A tryptophan on one of the target's strands was the most distinctive residue of this site, with a phenylalanine two positions along and polar loops nearby. The target was a head decoration protein from Lactobacillaceae, and the binder a 94-residue minibinder. All structures and binding changes here were computed, not measured.

Target: MIETFGGTTQVLGNVMNKVAFPVQLNDAGITADANGKKIIPAGTPVGGAVDALQDETAVLGKVDDETAQGILEHDVDVTSGQGNGTLIVWGFVNELRIKDVTISDAVKTALKGRVTFIKRNPM

Starting binder: HDEDDSDEAERRRRRRMYRRIIRFFIEGMEAMRDAVEDGDLDEEELERAYEALMEMFYELAEKNGFEDDESAKKFERYMERMFEMILEILEKKQ

Computed backbone of the complex, before any changes:
Amino acid sequence: MIETFGGTTQVLGNVMNKVAFPVQLNDAGITADANGKKIIPAGTPVGGAVDALQDETAVLGKVDDETAQGILEHDVDVTSGQGNGTLIVWGFVNELRIKDVTISDAVKTALKGRVTFIKRNPM
Amino acid sequence: HDEDDSDEAERRRRRRMYRRIIRFFIEGMEAMRDAVEDGDLDEEELERAYEALMEMFYELAEKNGFEDDESAKKFERYMERMFEMILEILEKKQ
Repeated sequence: MIETFGGTTQVLGNVMNKVAFPVQLNDAGITADANGKKIIPAGTPVGGAVDALQDETAVLGKVDDETAQGILEHDVDVTSGQGNGTLIVWGFVNELRIKDVTISDAVKTALKGRVTFIKRNPM
Repeated sequence: HDEDDSDEAERRRRRRMYRRIIRFFIEGMEAMRDAVEDGDLDEEELERAYEALMEMFYELAEKNGFEDDESAKKFERYMERMFEMILEILEKKQ
């Protein structure tokens, strides 16, 4: 069951627990949709050369490789070139509730089990 | 002294980073306990999550020069004690 409040899709269902930080997201690799909006979907792995845990001014982008630092908790609008997001860096994520994003083996390796992807029935 | 201003800014940055690191790991331990209390984890999942959290702690401590600090060692012992308590909760639920 997916609920949307205020137009934001939440990938972490009930019973999920995490550690997350506010971060800035760029629009690298994000294609505008039919309405001209650039949206990074919830569940998308993000990263960059600067470690967000080390540097609160870090700006991260969509990645699909070993540079992933975590995954987005909510959709982020980056139409203007940059947007505010929430980065899950450690916790338990129900992989069955991530609809728009496939989490690659490279990303799972990069996160080193810090983000535990579990598969159980939604409540 | 320009160097004095730079040194003070660096000390301020290090204190903020230390606080972020400590808060991060307290929140991680609390999340682990809550997940166990909710019945969401088996023992293998809990151990794997704890190992990953501790690896992150050691990486951040090394990267920021906190490895040998007495407060970092005290905090490590606190985390170990918290994990033992979480394991006891899990055992009682099984």

The binder met the target mainly through two helices and their connecting loop. Every substitution below is in the binder, and each mutant was compared with the parent sequence, meaning the best design up to that point.

Following M32W, the target was predicted to be bound less well than by the parent sequence. Met32, in helix 1, had rested against target Trp90. The mutant could not be placed reliably, but a rigid indole may have fitted less easily than flexible methionine.

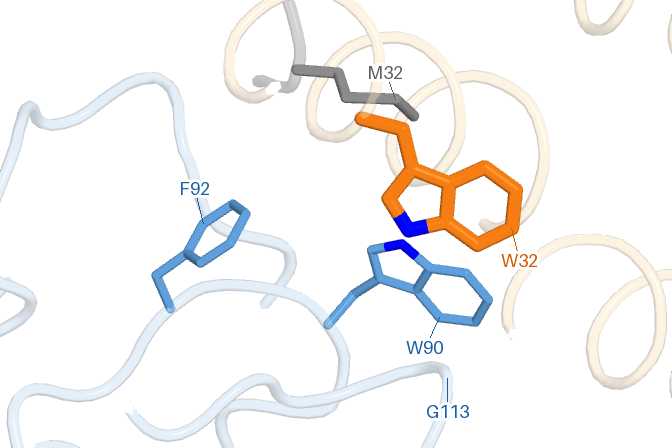
M32W near target Trp90 and Phe92, with the old side chain gray, the new one orange and target residues blue. Here and below, any dashes link polar atoms that lie close in one sampled model; some don't hold up in repeat predictions, and the text doesn't count them.

In the model, F24Y+A31S+D40S seemed to leave affinity about where it was. The binder shifted: position 24 moved from target Val19, Leu53, Val89 and Trp90 to Phe21 and Pro22. Ser31 hydrogen-bonded to the backbone of target Lys18, and Ser40 traded a salt bridge with target Arg120 for backbone hydrogen bonds. Gains and losses apparently cancelled, and the parent stayed.

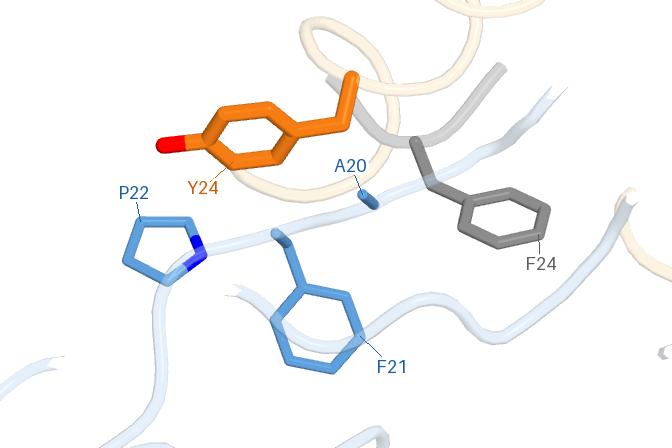
F24Y near target Phe21 and Pro22, with the old binder laid onto the new pose.

One would have expected E27Y+A35F+A52R to bind more weakly than the parent. The original residues had touched target Val19, Phe92 and Gly113/Arg114, respectively. With no dependable pose, the cause was unclear, though an arginine beside target Arg114 could have been repelled.

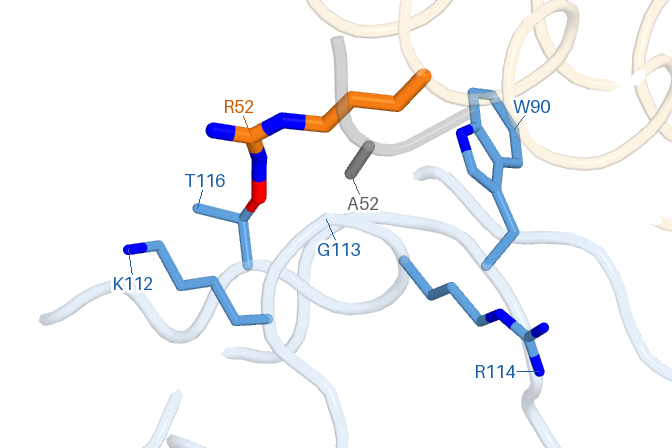
A52R near target Lys112, Gly113 and Arg114.

Per the model, binding moved downward after A31Y+M32V. These helix 1 neighbors had contacted target Asn17 and Trp90. The new arrangement was uncertain; tyrosine may have been too large, or valine too short to replace methionine.

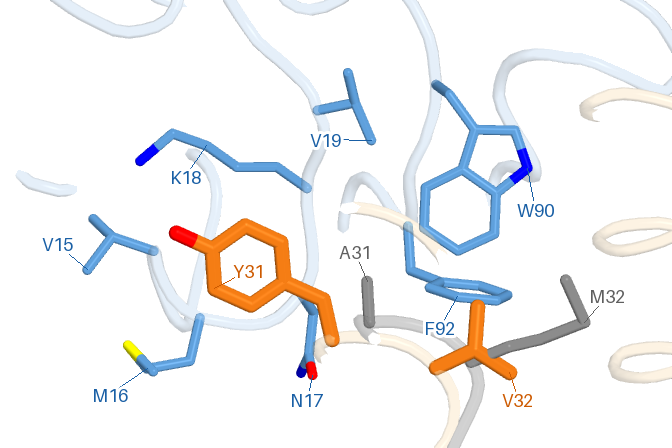
A31Y+M32V near target Asn17, Trp90 and Phe92.

For M17F+G28D+D40E, the predicted outcome was a loss of affinity. Met17 had lain against target Gln54, Gly28 had grazed target Val19 and Trp90, and Asp40 had paired with target Arg120. No trustworthy pose emerged, but placing aspartate by those hydrophobic side chains was plausibly costly.

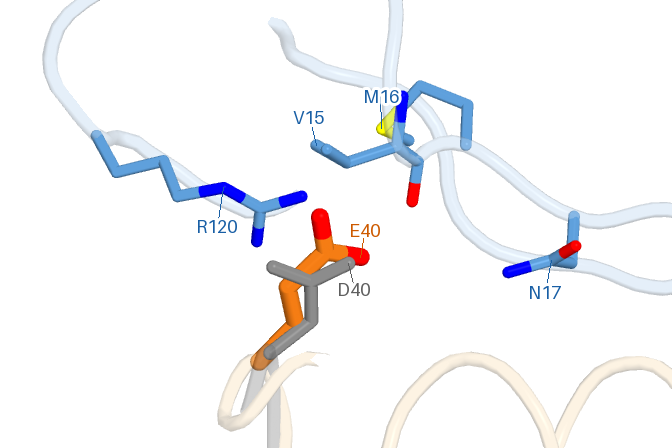
D40E near target Arg120, with the mutant laid onto the earlier design's pose.

There was reason to expect that R20L+M32L made binding weaker. Arg20, in helix 1, had touched target Phe21 and hydrogen-bonded to the backbone of target Ala52 and Leu53, bonds a leucine side chain cannot make. Leu32 also changed the partner of target Trp90, and the unresolved pose left the blame open.

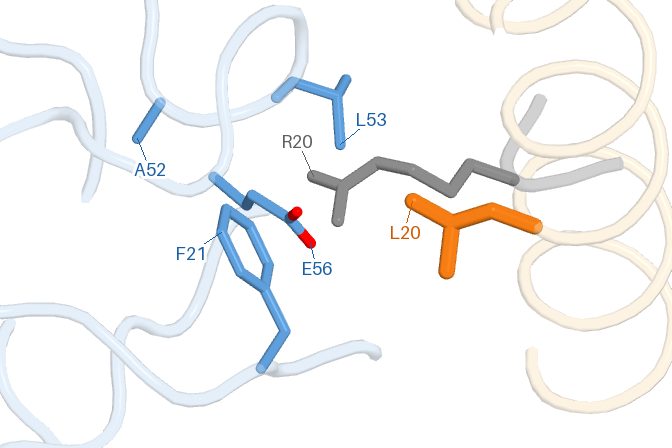
R20L near target Phe21, Ala52 and Leu53.

With F24Y+A31Y+D34V, predicted binding fell below the parent's. Phe24 had occupied the hydrophobic patch around target Val19, while Ala31 and, marginally, Asp34 had met target Asn17. The model found no convincing placement. Since Tyr24 had been tolerated in another combination, Tyr31 was a reasonable suspect.

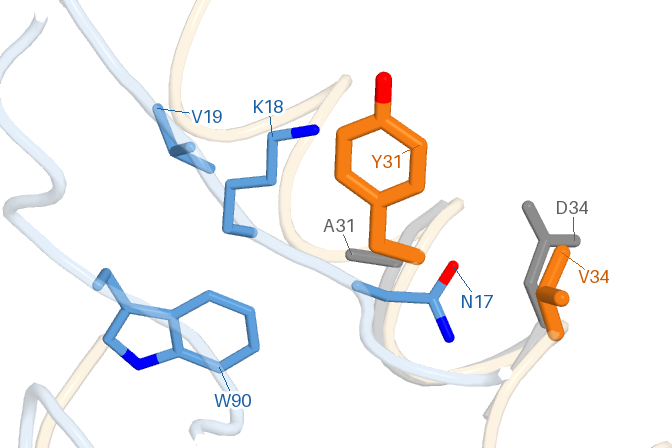
A31Y+D34V near target Asn17 and Lys18, with the mutant laid onto the earlier design's pose.

L60Q appeared to leave computed affinity about unchanged and was not kept. Leu60, in helix 2, had contacted target Leu53. Glutamine offers similar reach with a polar tip, but its contacts could not be assigned with confidence.

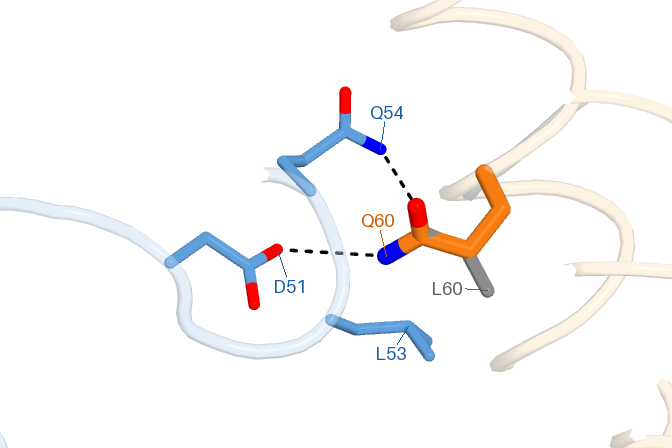
L60Q near target Asp51, Leu53 and Gln54.

The R13Q+F24W+A31L mutant was expected to hold the target more weakly. Arg13 had made no lasting contact, whereas the other substitutions enlarged side chains facing target Val19 and Asn17. Crowding was possible, though the pose was too uncertain to show it.

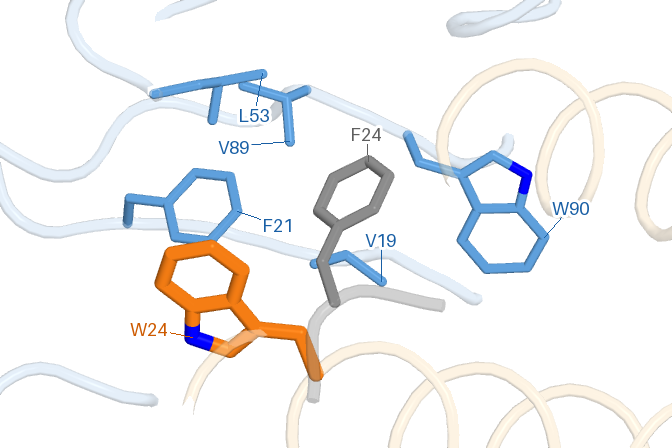
F24W near target Val19, Leu53, Val89 and Trp90.

Modelled binding went down after A31Y+D40S+M56D, with no reliable structure. Besides introducing Tyr31 and removing the salt bridge to target Arg120, this replaced helix 2's Met56, which had lain against target Trp90 and Arg114. Short, charged aspartate would probably cover an indole poorly.

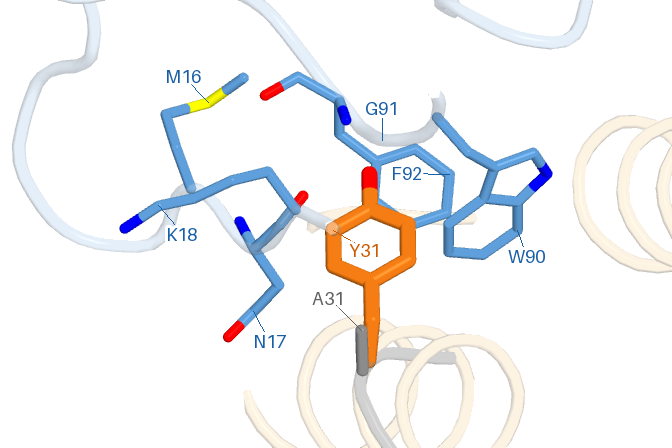
A31Y near target Asn17, Trp90 and Phe92, with the mutant laid onto the earlier design's pose.

A52E+L60E gave a predicted loss of affinity. Binder Ala52 had sat against target Gly113 and Arg114, and Leu60 against target Leu53. The mutant's contacts were undetermined, but Glu60 might have suited neither that leucine nor nearby target Asp51.

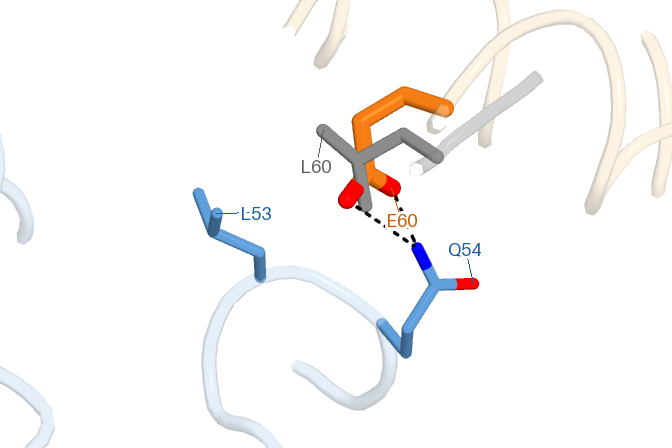
L60E near target Leu53 and Gln54.

A31V+A35M+A49S was expected to make binding much stronger, and it became the parent sequence. Where Ala31 had touched only target Asn17, Val31 also reached Met16, Lys18, Trp90 and Phe92. Met35 kept target Phe92 and added Pro122, while Ser49 preserved alanine's contacts with target Trp90 and Phe92. Binder Asp40 also gained contacts near the target's C-terminus. Moderately larger hydrophobic side chains probably filled empty space, although no substitution was tested alone.

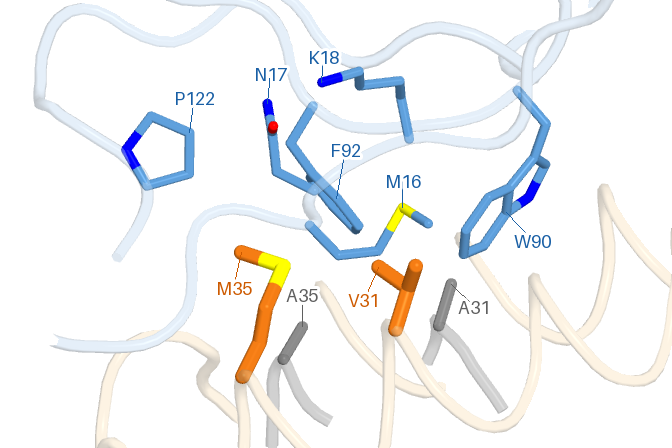
A31V+A35M near target Asn17, Trp90, Phe92 and Pro122.

Following D2R+F24L+L60Q, the target was predicted to be bound better, and all three were carried forward. Position 2 remained without a steady partner. Leu24 kept target Val19 and exchanged Val89 for Phe21. Gln60 retained target Leu53 and added hydrogen bonds to Asp51 and Gln54, a sensible match for that polar loop. L60Q alone had been neutral earlier, so any benefit from it may have depended on the other changes.

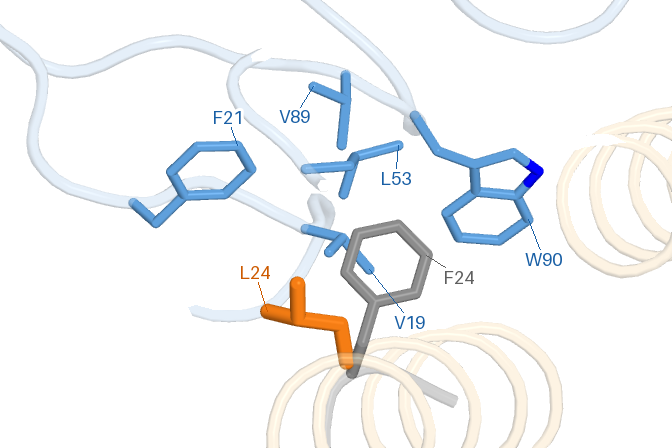
F24L near target Val19, Phe21 and Val89.

It seemed from the model that L53A left affinity far lower. The binder's Leu53, in helix 2, had pressed against target Trp90. Alanine still touched that ring but presumably covered much less of it, and binder Val31 lost its Trp90 contact too.

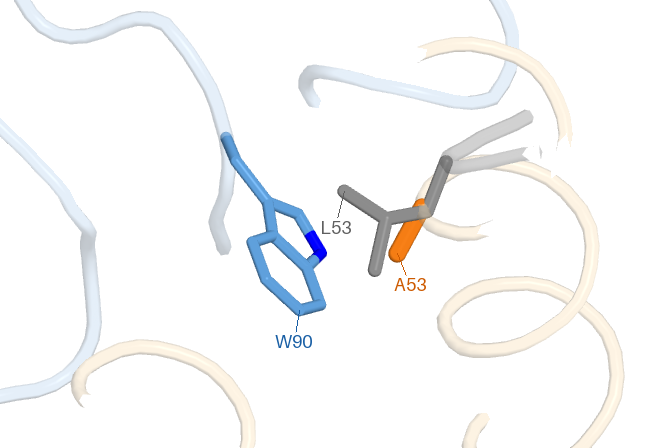
L53A beside target Trp90.

One would have expected E45M to bind about as tightly as the parent. Glu45, in helix 2, had lacked a steady partner, and methionine reached target Phe92, while binder Arg48 lost target Gly113. The extra hydrophobic contact brought no evident net benefit and was not kept.

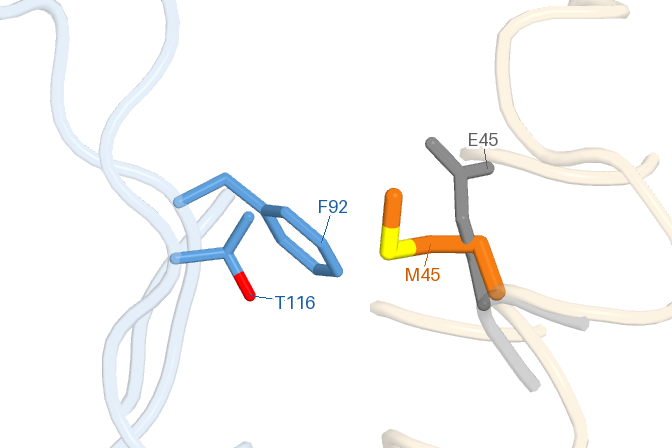
E45M near target Phe92 and Thr116.

Per the model, D40Q moved binding neither up nor down, so Asp40 stayed. Its salt bridge from the connecting loop to target Arg120 gave way to glancing contact with Arg120 and Pro122. That charge pair apparently contributed little, perhaps because of competition from water.

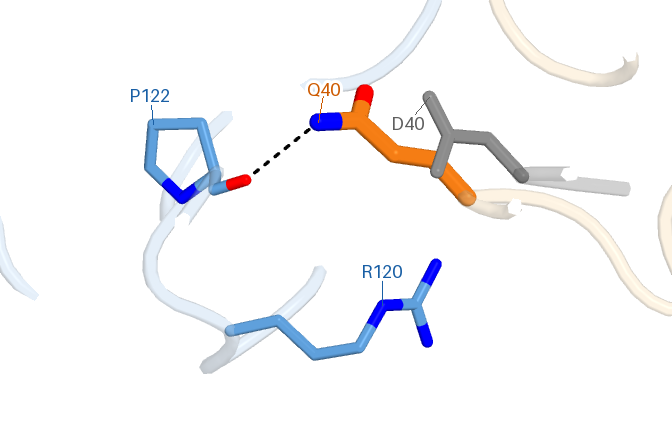
D40Q near target Arg120 and Pro122.

For A52T, the predicted outcome was a gain of affinity, making this the new parent. Threonine kept alanine's contacts with target Gly113 and Arg114 and added a hydrogen bond to target Trp90. Elsewhere, binder Arg48 hydrogen-bonded to target Thr116 and binder Glu59 paired with target Lys112. A small hydroxyl-bearing side chain seemed to suit a spot where long, charged ones had appeared only in poorer combinations.

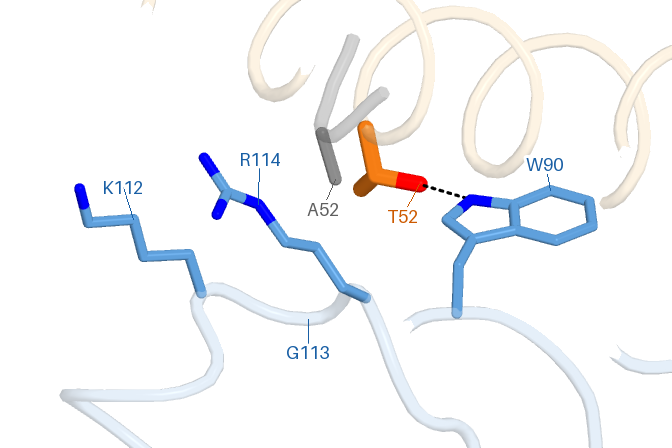
A52T near target Trp90, Gly113 and Arg114.

There was reason to expect that M17Q+N64G strengthened binding, and both were kept. Position 17, in helix 1, moved from target Gln54 to Glu56. Gly64, in the loop after helix 2, gave up asparagine's hydrogen bond to target Gln54, while binder Gln60 gained a backbone hydrogen bond and close contact with that residue. Together, the substitutions may have let Gln60 settle against the target's loop.

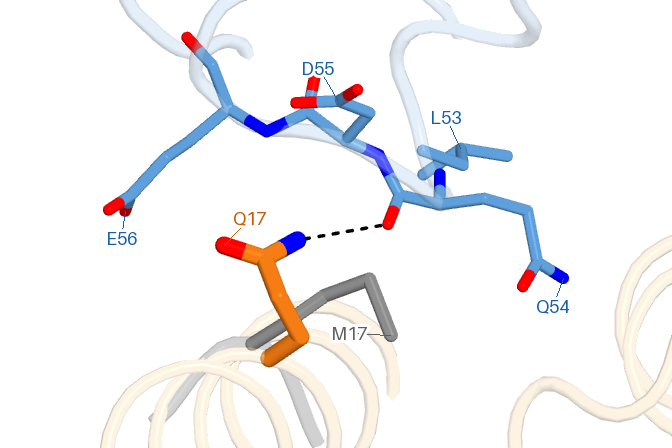
M17Q near target Gln54 and Glu56, with the old binder laid onto the new pose.

The best design overall carried D2R+M17Q+F24L+A31V+A35M+A49S+A52T+L60Q+N64G. It had a confidently modelled interface and was predicted to bind far better than the start.

Final binder: HREDDSDEAERRRRRRQYRRIIRLFIEGMEVMRDMVEDGDLDEEELERSYETLMEMFYEQAEKGGFEDDESAKKFERYMERMFEMILEILEKKQ

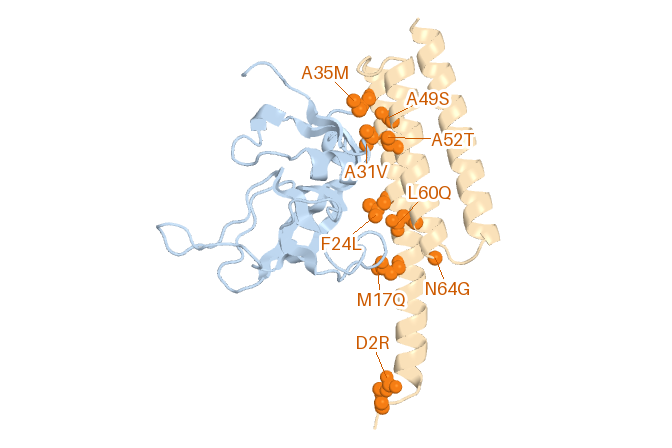
The final complex, with the target pale blue, the binder pale orange and side chains that differ from the start as orange spheres.

The predictions favored, above all, hydrophobic cover for target Trp90, supplied by binder Val31, Met32, Leu53 and Met56, with Thr52 adding a hydrogen bond. Binder Met35 and Leu41 covered target Phe92, and Leu24 met target Val19 and Phe21. The target's loops suited polar partners: binder Arg20 for the backbone of Ala52 and Leu53, Gln60 for Asp51 and Gln54, and Glu59 for Lys112 and Arg114. The salt bridge from binder position 40 looked dispensable.

The clearest changes to avoid were shrinking binder Leu53 and putting tryptophan at binder position 32. On weaker evidence, from combined substitutions, the predictions also disfavored tyrosine or leucine at binder position 31, charged side chains at 28, 52, 56 or 60, and the loss of Arg20.